The starting design is a helical minibinder of 79 residues, and the calculation finds no definite way for it to sit on its target, a bacterial 8-oxo-dGTP diphosphatase.

Target sequence: MTRAVPRTVRVVAALIPRPGPEDGGPRYLVQQRLPGGSRALLWEFPGGKVEAGETDEAALARECREELDVELSVGRRLWEGRHTYPDLTVELVLLAATIVSGEPKPLGAHQLAFHTPTEMQALPFCEADIPLLDDLLAGRLGALD

Starting binder sequence: DEEEIEKRFKSFLKSLKKMLKEAKKSGGKYSQLFAKFLEEFIEFLESLLENGEYEEAEELIKSTSHHFKRFYKKIRKNQ

In silico complex, binder last:
Amino acid sequence: MTRAVPRTVRVVAALIPRPGPEDGGPRYLVQQRLPGGSRALLWEFPGGKVEAGETDEAALARECREELDVELSVGRRLWEGRHTYPDLTVELVLLAATIVSGEPKPLGAHQLAFHTPTEMQALPFCEADIPLLDDLLAGRLGALD
Amino acid sequence: DEEEIEKRFKSFLKSLKKMLKEAKKSGGKYSQLFAKFLEEFIEFLESLLENGEYEEAEELIKSTSHHFKRFYKKIRKNQ
Repeated sequence: MTRAVPRTVRVVAALIPRPGPEDGGPRYLVQQRLPGGSRALLWEFPGGKVEAGETDEAALARECREELDVELSVGRRLWEGRHTYPDLTVELVLLAATIVSGEPKPLGAHQLAFHTPTEMQALPFCEADIPLLDDLLAGRLGALD
Repeated sequence: DEEEIEKRFKSFLKSLKKMLKEAKKSGGKYSQLFAKFLEEFIEFLESLLENGEYEEAEELIKSTSHHFKRFYKKIRKNQ
């Protein structure tokens, strides 16, 4: 007899900085999900699912090329977490990244924005991203160094 | 049972519009960003209802209502 097997997907996301206002610290690229479908209109860091046979770095570069029309230089892993939704579990991995060419466009999102972590607190984020945002706000990313 | 569905949507919209008024009055950075999000969300939800897209409106409300309640508590707490 077949038993239900929980689905787990690995999702990579980019931490892409740009200089912020003098009193706000750096801003990071975030995107708002499209109106239709799951988690509509919630905010998230740009990225997507790692496909079979892809590395995290390759998946992130591919997803950001597809969603943002940019080429990334992908750096080290900064954060990992896990979130269980009713229908699947997400293993979320955040990688440092910089844009080496292109201007970000919202090709898979409702809109894009550069926000400081404090500003992000005013926006409803996807549940999987909330612990990441908490650690970012507290200055705990990069503690892996 | 369409009438009951419409009453639920109108009640939810009324709650969101109340939140929007409060966010605009607050004047802080966080409240203004939330207000901008709420304006977009209300417009989209109203568009769905106007077009009779009740299933999509229901899914939108389900996926976001928890976040609105949580965020609203944060705004009140920080006033």

All structures and binding effects described here are computed, and none is measured. Each candidate makes one mutation in the baseline, the best binder so far, and is compared with it.

## Candidate 1: position 40

The first mutation is E to M at position 40, in the binder's second helix. With the starting design unplaced, the glutamate has no known partners. The change is predicted to weaken binding, and the baseline stays. The binder still has no reliable placement, so contacts cannot show whether losing the charge is to blame.

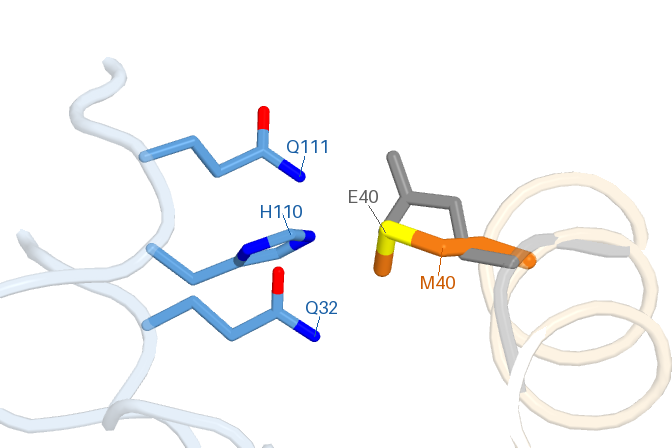
E to M at position 40, with the old side chain in gray, the new one in orange, and target Q32, H110 and Q111 in blue. These views use one predicted model apiece and draw its polar contacts as dashes; the discussion ignores those that don't recur across predictions.

## Candidate 2: position 33

L to K at position 33, also in helix 2, puts a positive charge in place of a nonpolar side chain whose contacts are unknown. The calculation disfavors it, and leucine stays. No dependable binding geometry emerges to explain why.

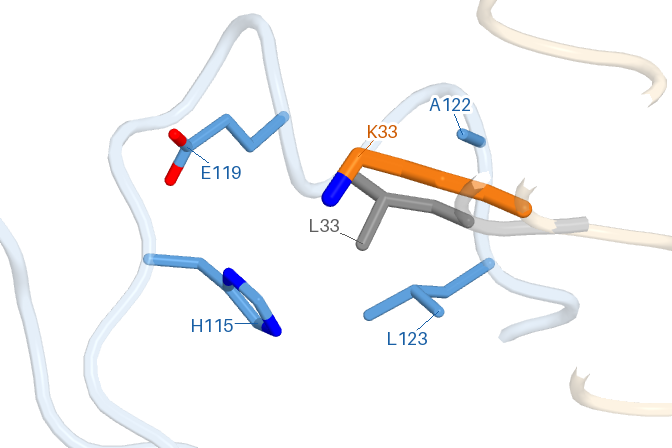
L to K at position 33, with target H115, E119, A122 and L123.

## Candidate 3: position 56

In helix 3, E to V at position 56 exchanges a glutamate with no assignable partners for a small, branched hydrophobic residue. Predicted binding is essentially unchanged, and the baseline is retained. The valine makes no consistent contact with the target, which may be why it matters so little.

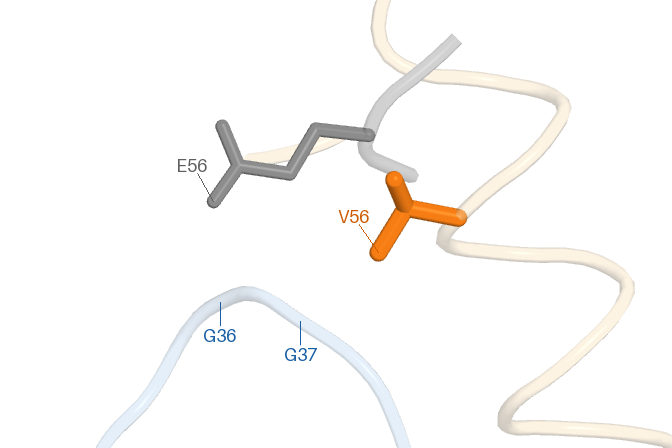
E to V at position 56, with target G36 and G37.

## Candidate 4: position 33

L to Q at position 33 replaces the leucine, still without defined contacts, with a neutral amide. This is computed to be unfavorable and is dropped. The binder's placement remains uncertain, but together with lysine the result suggests that polarity suits this position poorly.

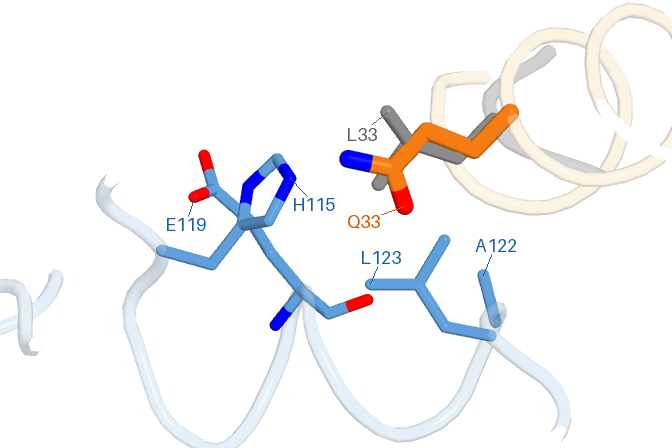
L to Q at position 33, with target H115, E119, A122 and L123.

## Candidate 5: position 33

L to Y at position 33 trades the same leucine for an aromatic ring bearing a hydroxyl. The mutation is predicted to diminish binding, so leucine remains. The ring may be too bulky or its tip too polar, though there is no trustworthy complex in which to check.

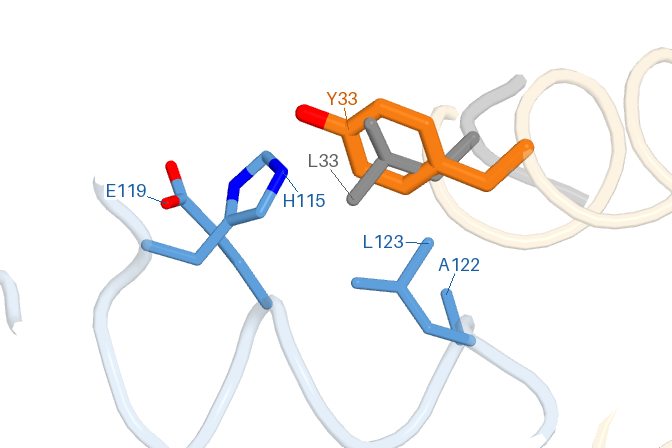
L to Y at position 33, with target H115, E119, A122 and L123.

## Candidate 6: position 41

F to R at position 41 turns a helix 2 phenylalanine, its partners undetermined, into a long, positively charged residue. Arginine is disfavored by the calculation and is not kept. Loss of hydrophobic surface is a possible cause, but the binder again fails to settle on the target.

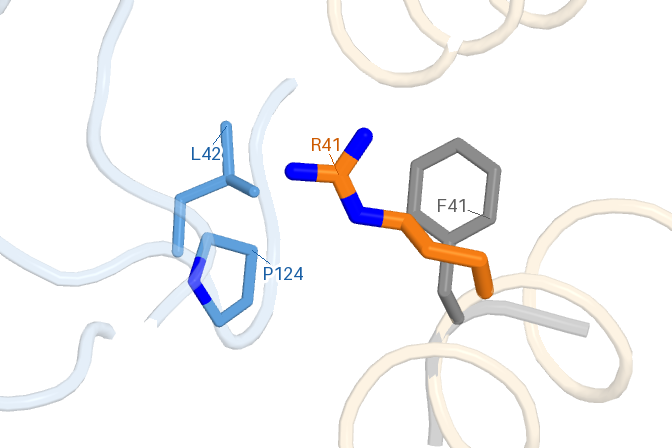
F to R at position 41, with the old binder superimposed on the new pose and target L42 and P124 shown.

## Candidate 7: position 60

L to K at position 60 introduces a charge into helix 3, replacing a leucine with no established target contacts. The effect on binding is computed to be unfavorable, and the starting design remains the baseline. The modelled complex is too uncertain to supply a reason.

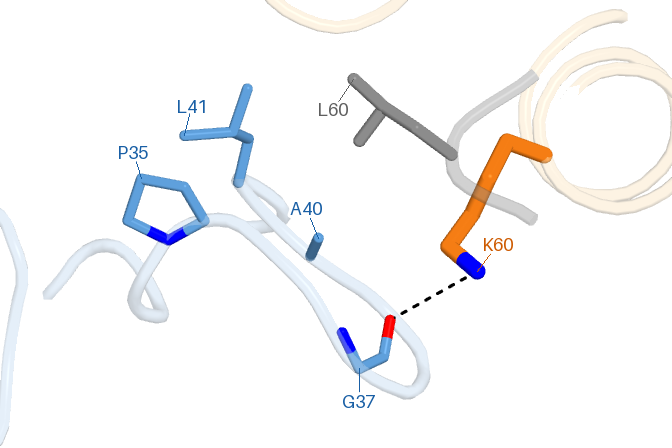
L to K at position 60, with target P35, G37, A40 and L41.

## Candidate 8: position 44

F to L at position 44, in helix 2, replaces an aromatic ring of unknown contacts with a smaller aliphatic side chain. This is predicted to strengthen binding greatly, and it becomes the baseline.

The binder now takes a well-defined position, with its L44 resting against target P35, in a loop, and L41, in a strand. Both are nonpolar, and leucine plausibly fits against them where the larger ring could not.

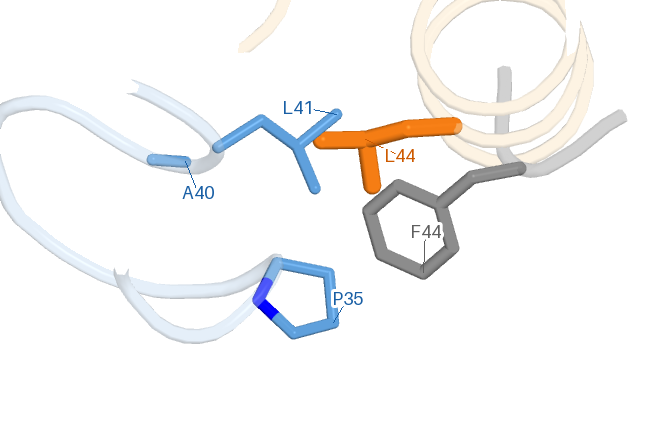
F to L at position 44, with target P35, A40 and L41.

## Candidate 9: position 67

The mutation is H to N at position 67, in helix 3. The histidine lies against target P124 and I130 and hydrogen bonds to the backbone of target F125. Asparagine is predicted to weaken binding and is set aside. It keeps the hydrogen bond and the P124 contact but no longer reaches I130, suggesting that the ring's packing matters alongside its polarity.

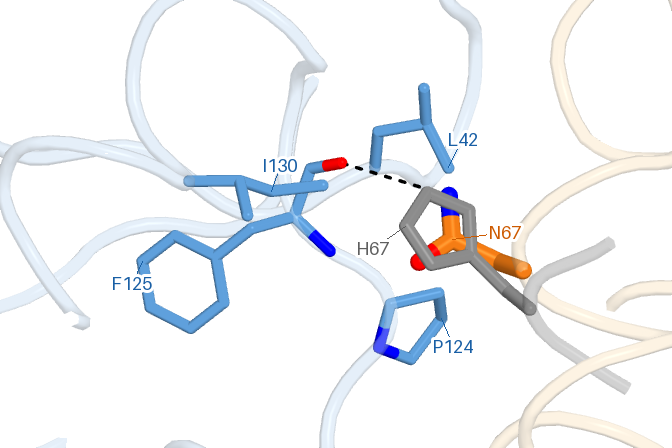
H to N at position 67, with target L42, P124, F125 and I130.

## Candidate 10: position 34

F to Y at position 34 adds a hydroxyl to a helix 2 ring that only grazes target A122. The calculation disfavors the addition, leaving the baseline as it is.

Tyrosine touches A122 just as lightly. Elsewhere, binder R70 gains a salt bridge to target D134, while binder F71 loses contact with target L123 and P124. The lost packing may outweigh the new charge pair.

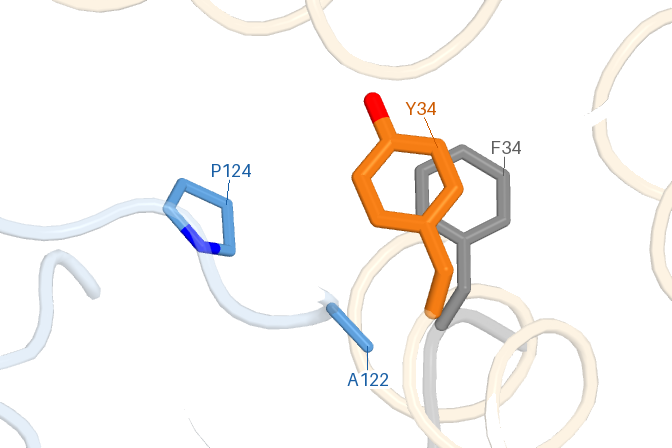
F to Y at position 34, with target A122 and P124.

## Candidate 11: position 37

F to Q at position 37, in helix 2, puts an amide where a ring presses against target L41 and P124. The mutation is predicted to boost binding and joins L44 in the baseline.

The glutamine hydrogen bonds to target W43 and lies against W43, L123 and P124. It probably helps by adding a directional bond while still filling space. Other contacts shift too. Binder H67 moves its hydrogen bond from the backbone of target F125 to that of A122, touching A122 and leaving I130. Binder F71 loses target L123, and binder K29 comes near the like-charged target R27.

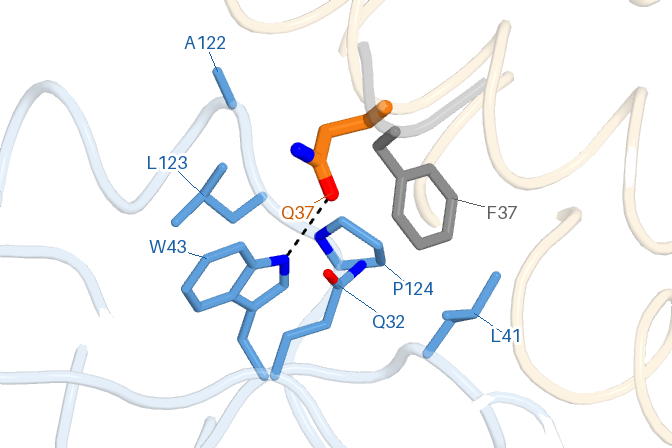
F to Q at position 37, with target Q32, L41, W43, A122, L123 and P124.

## Candidate 12: position 33

L to E at position 33 replaces a leucine that now nestles among target H115, E119, A122 and L123. This is computed to be strongly unfavorable and is discarded.

Glutamate retains only A122 and L123, although binder Q37 gains a hydrogen bond to target Q32. A carboxylate is likely costly against this nonpolar patch, and target E119 may repel it.

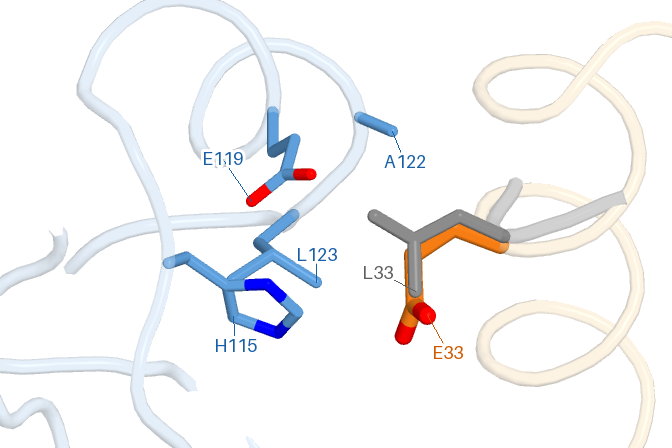
L to E at position 33, with target H115, E119, A122 and L123.

## Candidate 13: position 67

Next comes H to M at position 67, where histidine touches target A122, L123 and P124 and bonds to the A122 backbone. Methionine is predicted to diminish binding sharply, so histidine stays.

The new side chain has the same neighbors but lacks the hydrogen bond. Binder K29 loses its salt bridge to target E119, binder Y30 moves from E119 to target Q121 and A122, and binder L44 leaves target P35, while binder S63 gains target L42. A long side chain without the polar anchor may displace the binder across the interface.

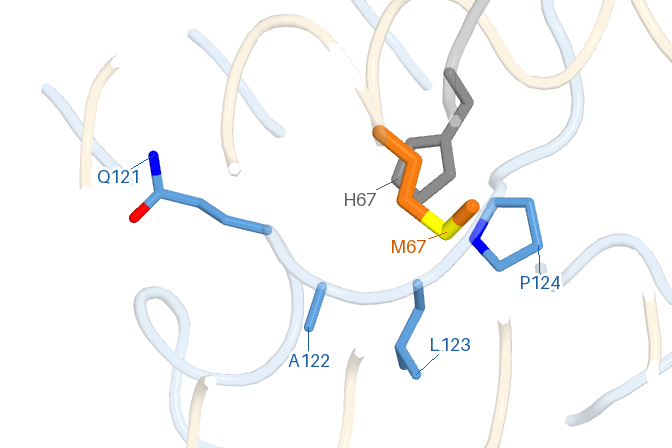
H to M at position 67, with target Q121, A122, L123 and P124.

## Candidate 14: position 37

Q to L at position 37 substitutes a nonpolar side chain for the glutamine that bonds to target W43 and contacts W43, L123 and P124. The calculation strongly disfavors it, and glutamine is retained.

The binder no longer has a reliable placement. Losing the hydrogen bond probably contributes, but phenylalanine allowed a defined complex without it, so leucine's branched shape may also fit poorly.

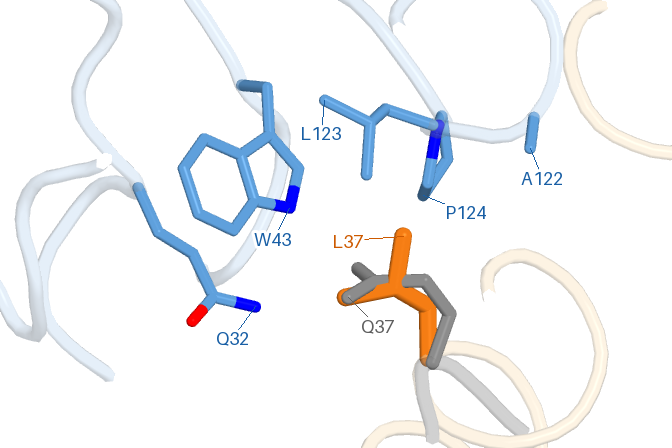
Q to L at position 37, with target Q32, W43, A122, L123 and P124.

## Candidate 15: position 67

H to A at position 67 cuts back to a methyl group the side chain that spans target A122 to P124 and bonds to the A122 backbone. Binding is predicted to weaken, and the baseline holds.

Alanine reaches only P124. A new hydrogen bond from binder Q37 to target Q32 and a salt bridge from binder R70 to target D134 apparently do not compensate. Histidine seems to combine packing and hydrogen bonding better than asparagine, methionine or alanine.

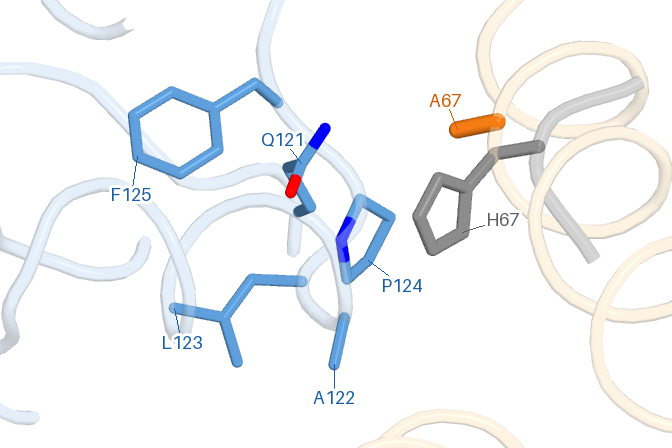
H to A at position 67, with target Q121, A122, L123, P124 and F125.

## Candidate 16: position 71

F to M at position 71, in helix 3, puts a flexible chain in place of a ring resting on target Q121 and A122. The change is computed to be roughly neutral and is not carried forward. Methionine keeps only A122, and binder Y30 loses contact with target E119, so the lost contacts may contribute little.

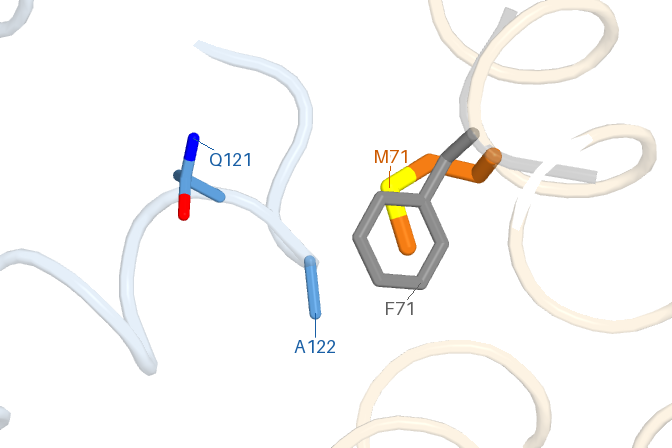
F to M at position 71, with target Q121 and A122.

## Candidate 17: position 33

L to M at position 33 gives a longer, unbranched side chain to the site where leucine meets target H115, E119, A122 and L123. Methionine is favored by the calculation and enters the baseline.

It touches E119, A122 and L123 but not H115, so the contacts alone do not explain the gain. It may adapt better to the surface while staying nonpolar, unlike lysine, glutamine or glutamate, and slimmer than tyrosine.

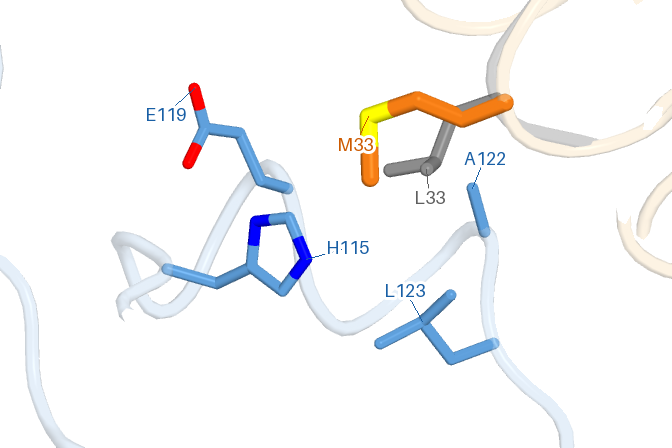
L to M at position 33, with target H115, E119, A122 and L123.

## What the target wants from a binder

The best design is candidate 17, which carries F to L at position 44, F to Q at position 37 and L to M at position 33. It has a well-defined modelled interface and is predicted to bind far better than the start.

Final binder sequence: DEEEIEKRFKSFLKSLKKMLKEAKKSGGKYSQMFAKQLEEFIELLESLLENGEYEEAEELIKSTSHHFKRFYKKIRKNQ

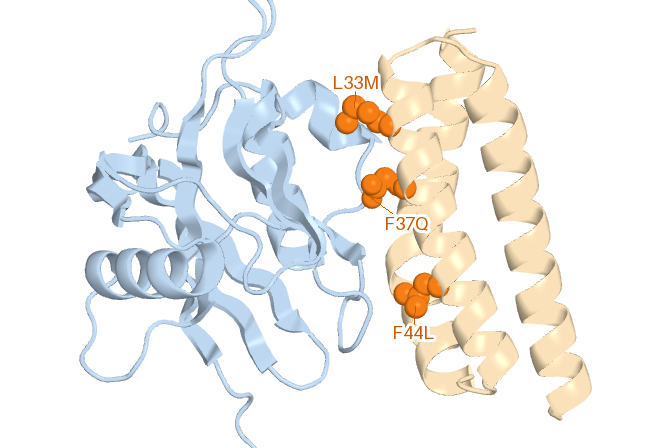
The whole final complex, with the target in pale blue, the binder in pale orange and side chains that differ from the start as orange spheres.

The predictions favor a binder whose second helix covers two largely nonpolar target patches, one around P35, L41 and L42 and another from A122 to P124. Leucine is strongly preferred to phenylalanine at binder position 44, and flexible, nonpolar methionine does best among the residues tried at 33. Binder F41 bridges the patches by touching target L41, L42 and P124.

Within this packing, the predictions favor glutamine at binder position 37, bonded to target W43, and histidine at 67 on helix 3, bonded to the target A122 backbone. Binder E40 adds hydrogen bonds to target Q32 and Q111, which may in hindsight explain why methionine is disfavored there. Binder K29 forms a salt bridge with target E119, and binder Y30 rests on target T118 and E119, though neither position is varied. Binder position 71 accepts phenylalanine or methionine about equally.

The binder changes to avoid, by these predictions, are polar or charged residues and tyrosine at 33, leucine at 37, and asparagine, methionine or alanine at 67. Tyrosine at 34 is also disfavored, as are arginine at 41 and lysine at 60, although those two are tried only before the binder has a defined place on the target.